The starting design was a 74-residue minibinder against a bacterial 2'-5' RNA ligase. It laid its first strand alongside a strand of the target, with its first helix covering the adjoining surface.

Target sequence: MPFAVHMELDPYAAAELRPIIEHVERISPDVVTPRRLKVEPHISLAVYDGLDPEPLTNALDRFSANMSAPSVKLSSIGLFPGPASVLFAAPVVSEELLILHRDFHAAAASAGAACWPHYLPENWVPHVTLGEQLSPEEAGAAISGAMGLWQPVAASLHRISLVRFHPVELLWHRQLPG

Starting binder sequence: DDDDDDEEEYVARTLRLVLRAVEAFRRRHAGDGRFVYVQIIYLYRRGGKWGALRFYISSDPPSPVRVERVRLRR

Predicted starting complex, target first:
């Protein structure tokens, strides 16, 4: 059972991504999108396999207790290629974003052994998934259409949450002040 | 081993598709100043360690494809 720590985009930023998400859904009946999963568009700080979530929720409480919502600029789109490709929007990778991510993993160090490797601090590629499970043909069509709809998005990461997948269940969350 | 060959094919296919899409976008917007930045990020595992190969592609002429190879830990 994977667990994920999400930093969710504010509603205005999420709305700016909606046309691309809808485009991808029209291309691929089987695509997995935030809308179809019923999660908000987000940047994942970590994904974990097989853990007790309680220590992680305690770490999240401490990590976020005095946190203001970070600002990010989504400045590009991209693909993780493969038989099940992922279309994403990518933030400008600022020093502040990297420090935030490192501080999270320090606070949640006890869960680190269960963390998927490319969410660890040295490996992290921050992104907002717009659609996944795209065939290569679908990914080509998706990126082509997304280019026509794309403009950079200013976003606030206004809510942090812990989610269990398959099915999606919200286990813990905190609204971050502006 | 067989997974490595398949992965190279997916990266190459994706790169070709994206380059075609970026070129089409550039032609369509040659006079209006619109541009996009596109990334292709291939995450791979070699010798028990993770790595990343990043392709940065801009529609802004005469920008070439920029490739960044990043070694990831564990």
């Amino acid at each position: 059972m994977p667990f994920a720590v999400h930093m969710e985009l504010d509603p205005y930023a999420a709305a700016e991504l909606r046309p691309i998400i809808e485009h991808v859904e029209r291309i691929s009946p089987d695509v997995v999108t935030p809308r179809r999963l019923k999660v908000e568009p987000h940047i994942s700080l970590a994904v974990y396999d097989g853990l007790d979530p309680e220590p992680l929720t305690n770490a999240l409480d401490r990590f976020s207790a005095n946190m203001s919502a970070p600002s990010v600029k989504l400045s590009s789109i991209g693909l993780f290629p493969g038989p099940a490709s992922v279309l994403f929007a990518a933030p400008v990778v600022s020093e502040e974003l990297l420090i935030l991510h490192r501080d999270f993993h320090a606070a949640a160090a006890s869960a680190g052994a269960a963390c998927w490797p490319h969410y660890l601090p040295e490996n992290w590629v921050p992104h907002v998934t717009l659609g996944e499970q795209l065939s290569p043909e679908e990914a080509g069509a998706a990126i082509s259409g997304a280019m026509g709809l794309w403009q950079p998005v200013a976003a606030s990461l206004h809510r942090i949450s812990l989610v269990r997948f398959h099915p999606v269940e919200l286990l813990w969350h905190r609204q971050l002040p502006g | 081993d067989d997974d490595d060959d398949d992965e190279e094919e997916y990266v190459a296919r994706t790169l070709r598709l994206v380059l075609r899409a970026v070129e089409a976008f550039r032609r369509r917007h040659a006079g209006d100043g619109r541009f996009v930045y596109v990334q292709i990020i291939y995450l791979y595992r070699r010798g028990g360690k993770w790595g990343a190969l990043r392709f940065y592609i801009s529609s802004d002429p005469p920008s070439p494809v920029r490739v960044e190879r990043v070694r990831l830990r564990r």

Binder Tyr37, Gln39 and Ile41 formed the strand pairing through backbone hydrogen bonds to target Ile77 and Leu79. The binder helix ran from Tyr10, beside the target's Gly82 loop, to Ala21, Val22 and Phe25, gathered around target Met147. Past the pairing, binder Leu43 and Trp50 reached target His118 and Pro117, respectively. All structures and binding effects described here came from computational prediction, not from experiments.

## Variant 1: the first and third strands

The binder substitutions Val38Ile, Gln39Pro, Arg69Glu and Arg71Val were together predicted to impair binding severely, leaving the starting design as the incumbent. The variant could not be placed reliably on the target. Gln39 had hydrogen-bonded to target Ser76, Ile77 and Leu79, whereas neither arginine had made lasting contact. Proline lacks a backbone NH, so disrupted strand pairing is the likeliest cause, though it was not isolated.

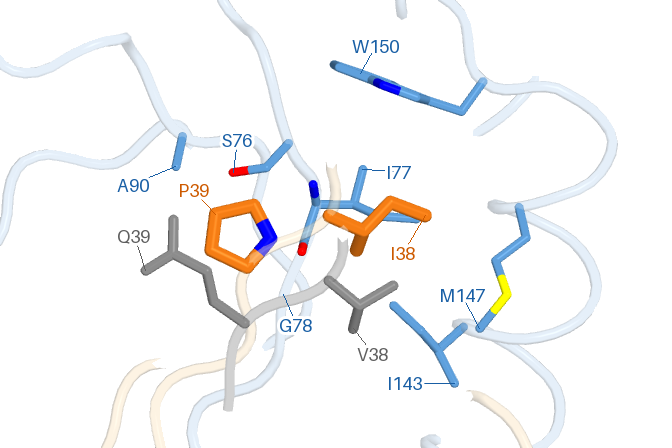
Gln39Pro and Val38Ile overlaid on the earlier pose, with old side chains gray, new ones orange, and target residues including Ser76, Ile77 and Met147 blue. Only one of the repeated predictions is pictured each time, with dashes for its possible hydrogen bonds; the text goes by what most predictions agree on, which may be fewer bonds.

## Variant 2: helix, strand and loop

Phe25Tyr, Tyr37Asn, Leu43Arg and Asp60Arg were jointly predicted to be beneficial, and all four passed into the new incumbent. Tyr25 still lay against target Met147. Asn37 kept the backbone bond to target Ile77 and added contact with Ser76. Arg43, whose long aliphatic stem can stand in for leucine, stayed on target Phe80 and His118, and binder Trp50 now also met His118. Loop position 60 remained uninvolved. No single substitution can take the credit.

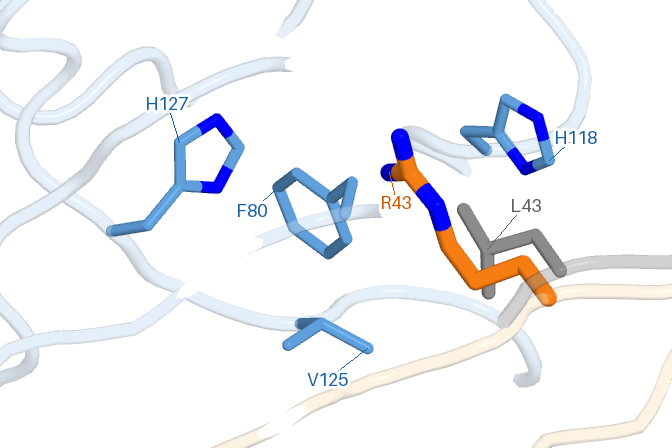
Leu43Arg beside target Phe80, His118, Val125 and His127.

## Variant 3: the helix and two strands

With Val18Ala, Val38Ile, Ile41Phe and Arg54Lys, computed binding went down sharply. Position 38 lost target Ile143, binder Ala21 lost Met147, and the marginal contacts at positions 18 and 54 dwindled. Phe41 retained the backbone bond and its target neighbours Phe80, Phe88 and Val125. A smaller helix residue combined with bulkier strand residues may have disturbed the fit.

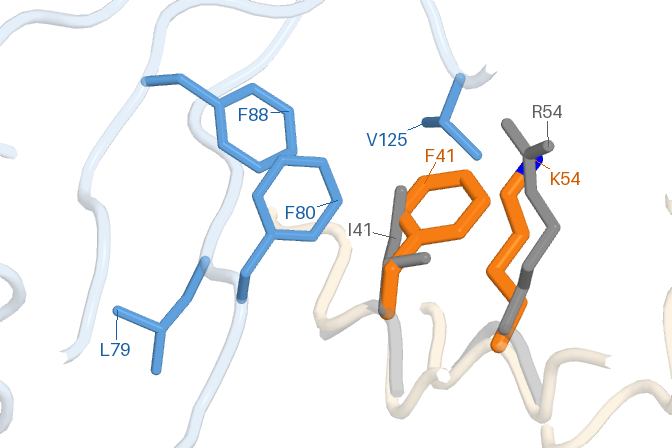
Ile41Phe and Arg54Lys with target Leu79, Phe80, Phe88 and Val125.

## Variant 4: position 38

Val38Ile alone was predicted to be neutral and was not kept. The larger strand residue held on to target Ile143 and Met147 and reached Ile77, but the extra contact brought no advantage. This substitution by itself therefore could not explain the losses in variants 1 and 3.

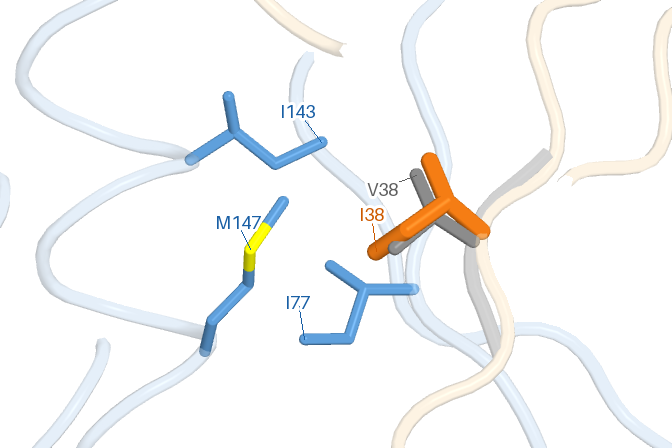
Val38Ile among target Ile77, Ile143 and Met147.

## Variant 5: position 37

Asn37Glu, in the first strand, left computed binding essentially unchanged, and Asn37 stayed. Asparagine had contacted target Ser76 and bonded to the Ile77 backbone, while glutamate only grazed them. Binder Val38 gained contact with Ile77, but Ala21 and Val36 each lost a partner. The contacts do not explain why this loosening was tolerated.

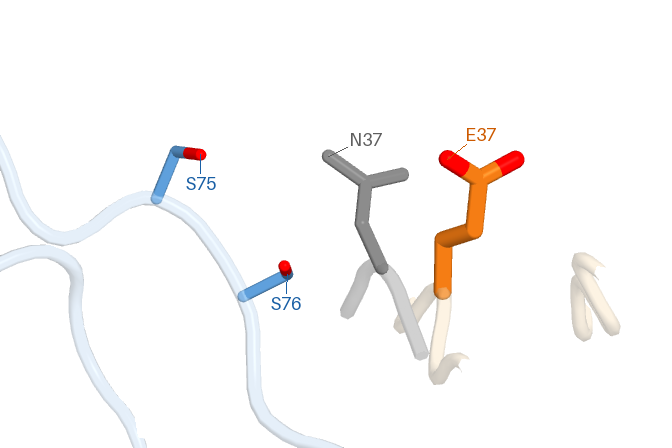
Asn37Glu next to target Ser75 and Ser76.

## Variant 6: phenylalanine at position 10

Tyr10Phe, in the helix, was predicted to be neutral, so tyrosine remained. The ring still rested on target Gly82 and Pro136, exchanging Pro83 for Pro81. The hydroxyl apparently contributed little in this incumbent.

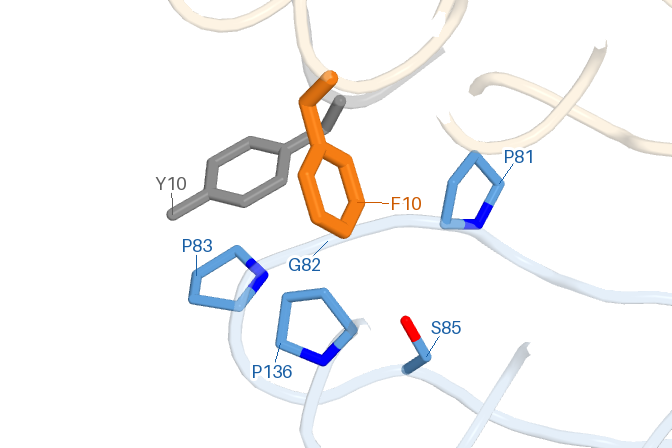
Tyr10Phe with target Pro81, Gly82, Pro83, Ser85 and Pro136.

## Variant 7: histidine at position 10

Computed binding held level with Tyr10His, which was not adopted. The smaller, more polar ring kept target Gly82 and Pro83 but gave up Pro136, suggesting that this last contact was dispensable.

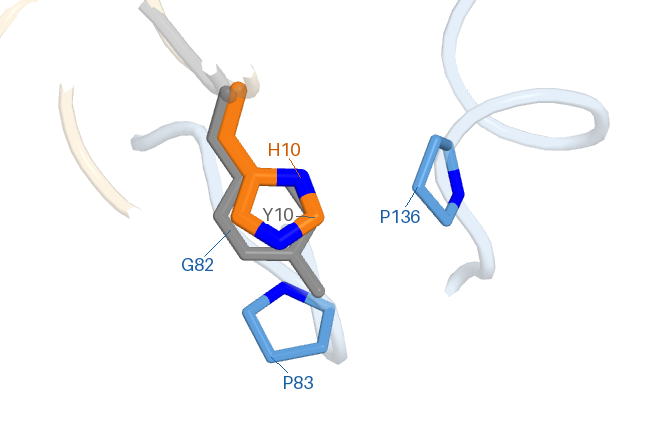
Tyr10His near target Gly82, Pro83 and Pro136.

## Variant 8: position 21

The helix substitution Ala21His was predicted neither to improve nor to impair binding, and was set aside. Histidine preserved alanine's contacts with target Ser144 and Met147 and added a hydrogen bond to Ser144, while binder Arg13 left target Pro136. A surface hydrogen bond often merely replaces one to water, which may have happened here.

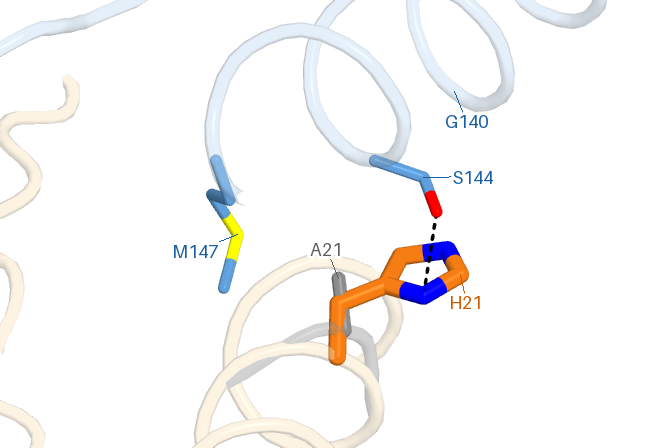
Ala21His opposite target Gly140, Ser144 and Met147.

## Variant 9: methionine at position 10

Tyr10Met was predicted to be neutral, and the incumbent stood. Methionine lay against target Pro81 and Gly82, releasing Pro83 and Pro136, and binder Arg13, Thr14 and Val38 also shed contacts. Evidently this site did not require an aromatic ring in this background.

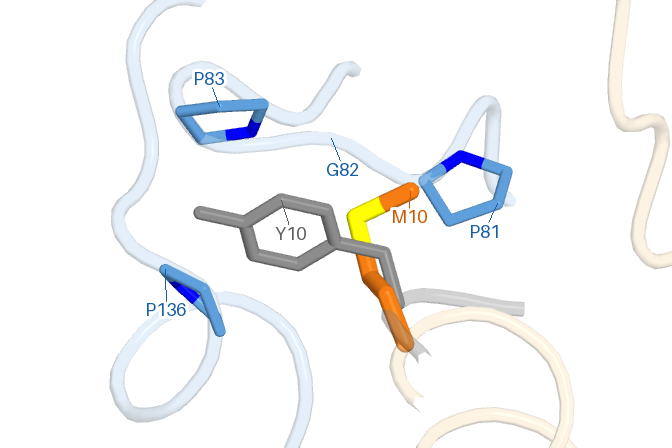
Tyr10Met alongside target Pro81, Gly82, Pro83 and Pro136.

## Variant 10: position 40

Ile40Val made no appreciable difference to computed binding and was not retained. Both side chains touched target Pro81. Both are also beta-branched and well suited to a strand, which probably made them interchangeable.

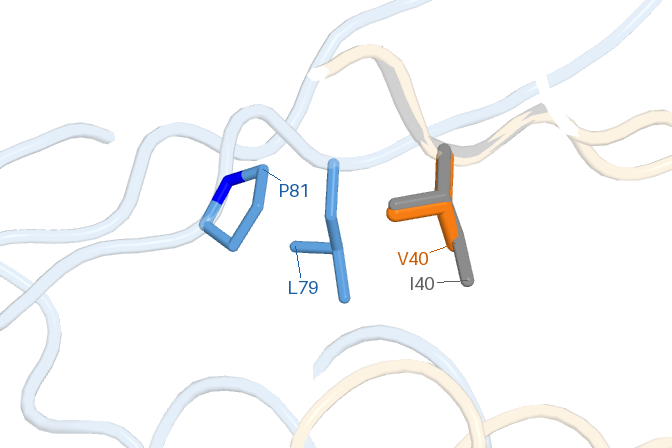
Ile40Val with target Leu79 and Pro81.

## Variant 11: the helix and first strand

The combination of Arg13Gln, Tyr25Met, Val38Ile and Ile40Val was predicted to be neutral, leaving the incumbent in place. Gln13 kept target Pro136, Met25 kept Met147, and the strand substitutions behaved as they had singly. Binder Arg34 gained hydrogen bonds to the target backbone at Met147 and Gly148, without any net predicted benefit.

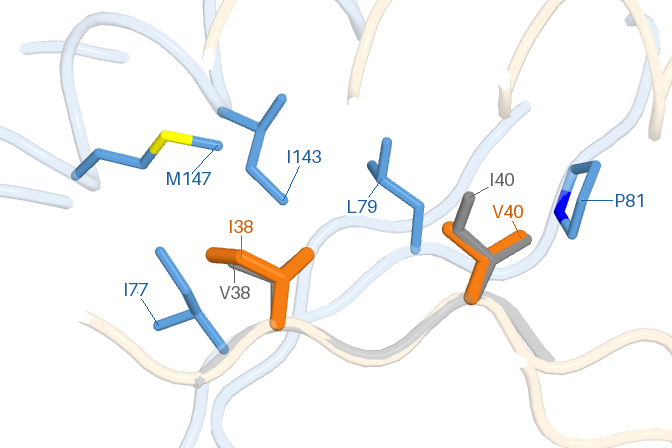
Val38Ile and Ile40Val with target Ile77, Leu79, Pro81, Ile143 and Met147.

## Variant 12: positions 21, 39, 41 and 43

Together, Ala21Phe, Gln39Arg, Ile41Gly and Arg43Tyr were predicted to be strongly deleterious. No trustworthy bound arrangement emerged. Glycine removed the side chain that had covered target Phe80, Phe88 and Val125, and it also favors strands poorly. That could have undone the pairing, although the three accompanying substitutions may have contributed.

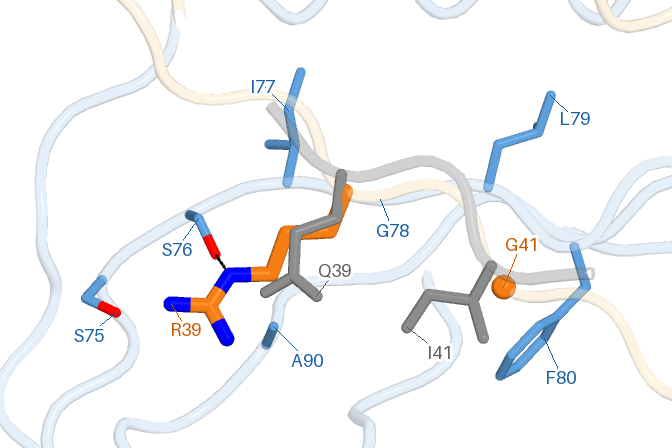
Gln39Arg and Ile41Gly along target Ser75 to Phe80, with Ala90.

## Variant 13: positions 34, 39, 43 and 50

Computed binding went down with Arg34Gln, Gln39Tyr, Arg43Tyr and Trp50Tyr. Tyr39 maintained the backbone pairing and reached target Phe88 and Ala90, but forfeited the hydrogen bond to Ser76. Tyr50 touched only target Pro117, where the larger tryptophan had also spanned His118 and Asn123. Position 43 kept its partners and position 34 stayed peripheral, making 39 and 50 the more plausible culprits.

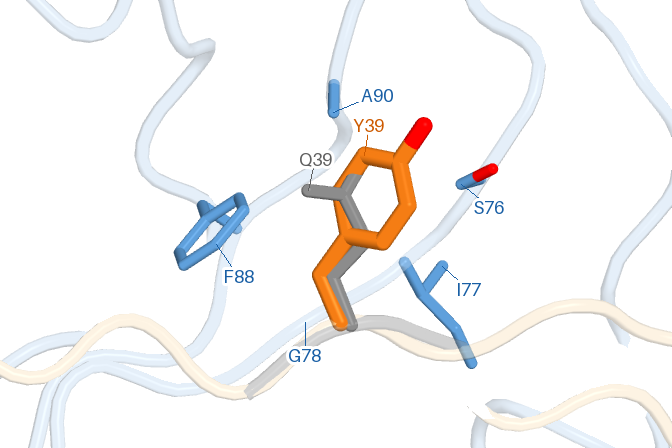
Gln39Tyr with target Ser76, Ile77, Gly78, Phe88 and Ala90.

## Variant 14: position 43

Arg43Phe was predicted to be neutral, so arginine stayed. The ring occupied the same patch on target Phe80 and His118 and extended to Val125. Since leucine and tyrosine had also sat there, nonpolar surface seemed more relevant than positive charge.

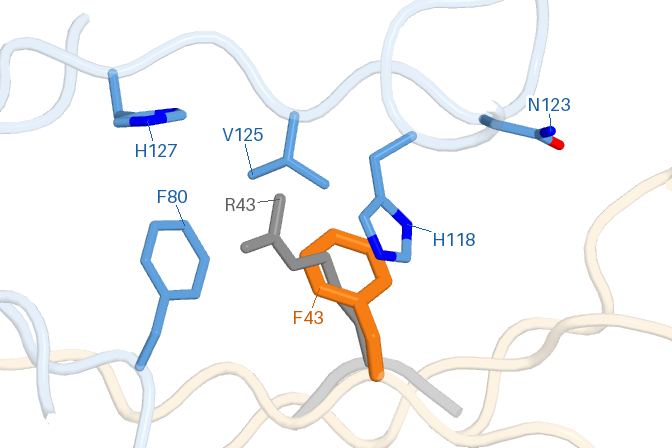
Arg43Phe among target Phe80, His118, Asn123, Val125 and His127.

## Variant 15: position 52

Ala52Asp, in the second strand, was predicted to improve binding and entered the incumbent. Alanine had made no persistent contact, whereas aspartate hydrogen-bonded to target His118, whose imidazole is a natural partner for a carboxylate. Farther away, binder Tyr10 gained hydrogen bonds to target Ser85 and the Gly82 backbone, while binder Arg13 and Thr14 lost contacts. The gain belonged to this substitution, though it may partly reflect that resettling.

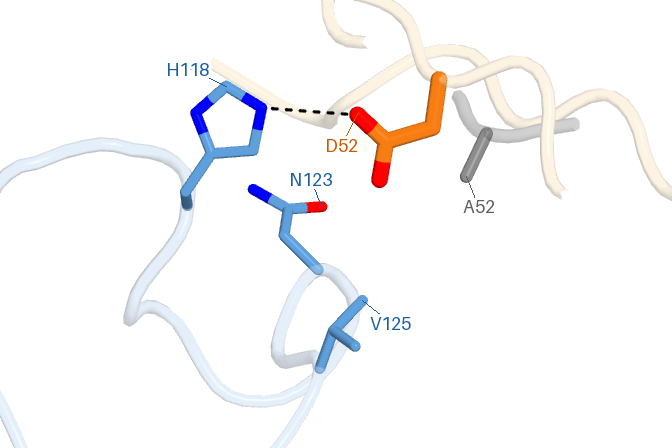
Ala52Asp near target His118, Asn123 and Val125.

## Variant 16: the first strand and tail

Val38Tyr, Arg43Leu, Leu72Asn and Arg73His were together predicted to impair binding greatly. The complex could no longer be modelled with confidence. In the incumbent, Leu72 had nestled against target Pro117, His118 and Asn123, and Arg73 had formed a salt bridge with Glu122. Losing that chemistry, or crowding position 38 with tyrosine, could be responsible. Leu43 is less suspect, having been accommodated in the starting design.

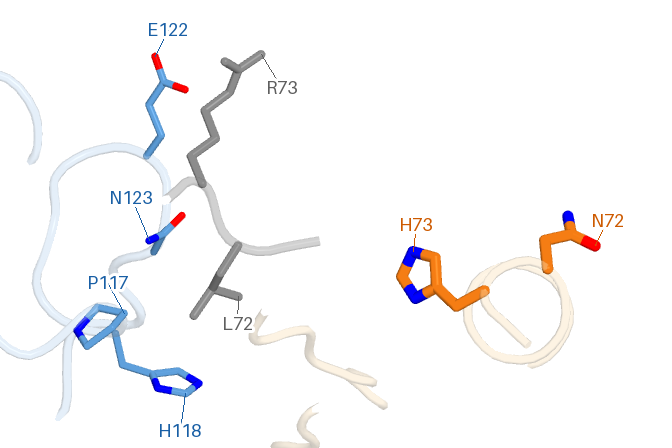
Leu72Asn and Arg73His overlaid on the earlier pose, with target Pro117, His118, Glu122 and Asn123.

## What the target wants

The best design overall was variant 15, carrying Phe25Tyr, Tyr37Asn, Leu43Arg, Ala52Asp and Asp60Arg. It was predicted to bind better than the start, with a confidently modelled interface.

Final binder sequence: DDDDDDEEEYVARTLRLVLRAVEAYRRRHAGDGRFVNVQIIYRYRRGGKWGDLRFYISSRPPSPVRVERVRLRR

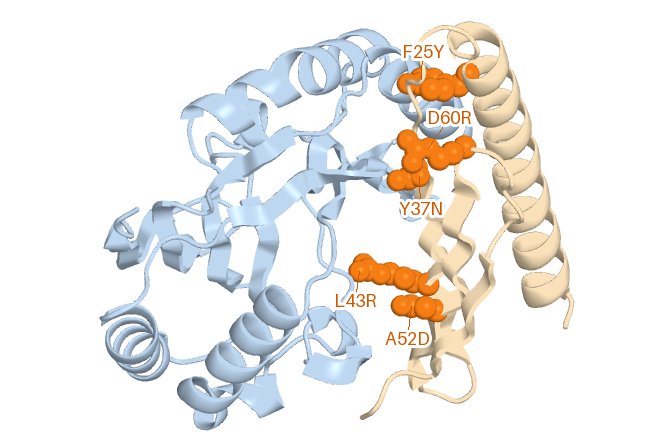
The final complex, with the target pale blue, the binder pale orange, and side chains differing from the start as orange spheres.

The predictions favor a binder whose positions 37, 39 and 41 pair with the target backbone at Ile77 and Leu79. Glutamine at 39 supplies a hydrogen bond to target Ser76, and isoleucine at 41 covers Phe80, Phe88 and Val125. Medium-sized aliphatic residues suit 38 and 40, while binder positions 21, 22, 25 and 36 provide nonpolar surface around target Met147.

Near target His118, they favor aspartate at 52, tryptophan at 50 and a long or aromatic side chain at 43, backed by leucine at 72 and arginine at 73 facing target Glu122. Position 10 accepted several side chains, but only the background without Asp52 was tested, where tyrosine had yet to form its hydrogen bonds.

The predictions argue against proline or glycine in the pairing strand, aromatic bulk at 38, 39 or 41, and stripping the tail of its hydrophobic and charged side chains, though each warning rests on combined substitutions. Simply adding contacts at sites already engaged generally left computed binding unchanged.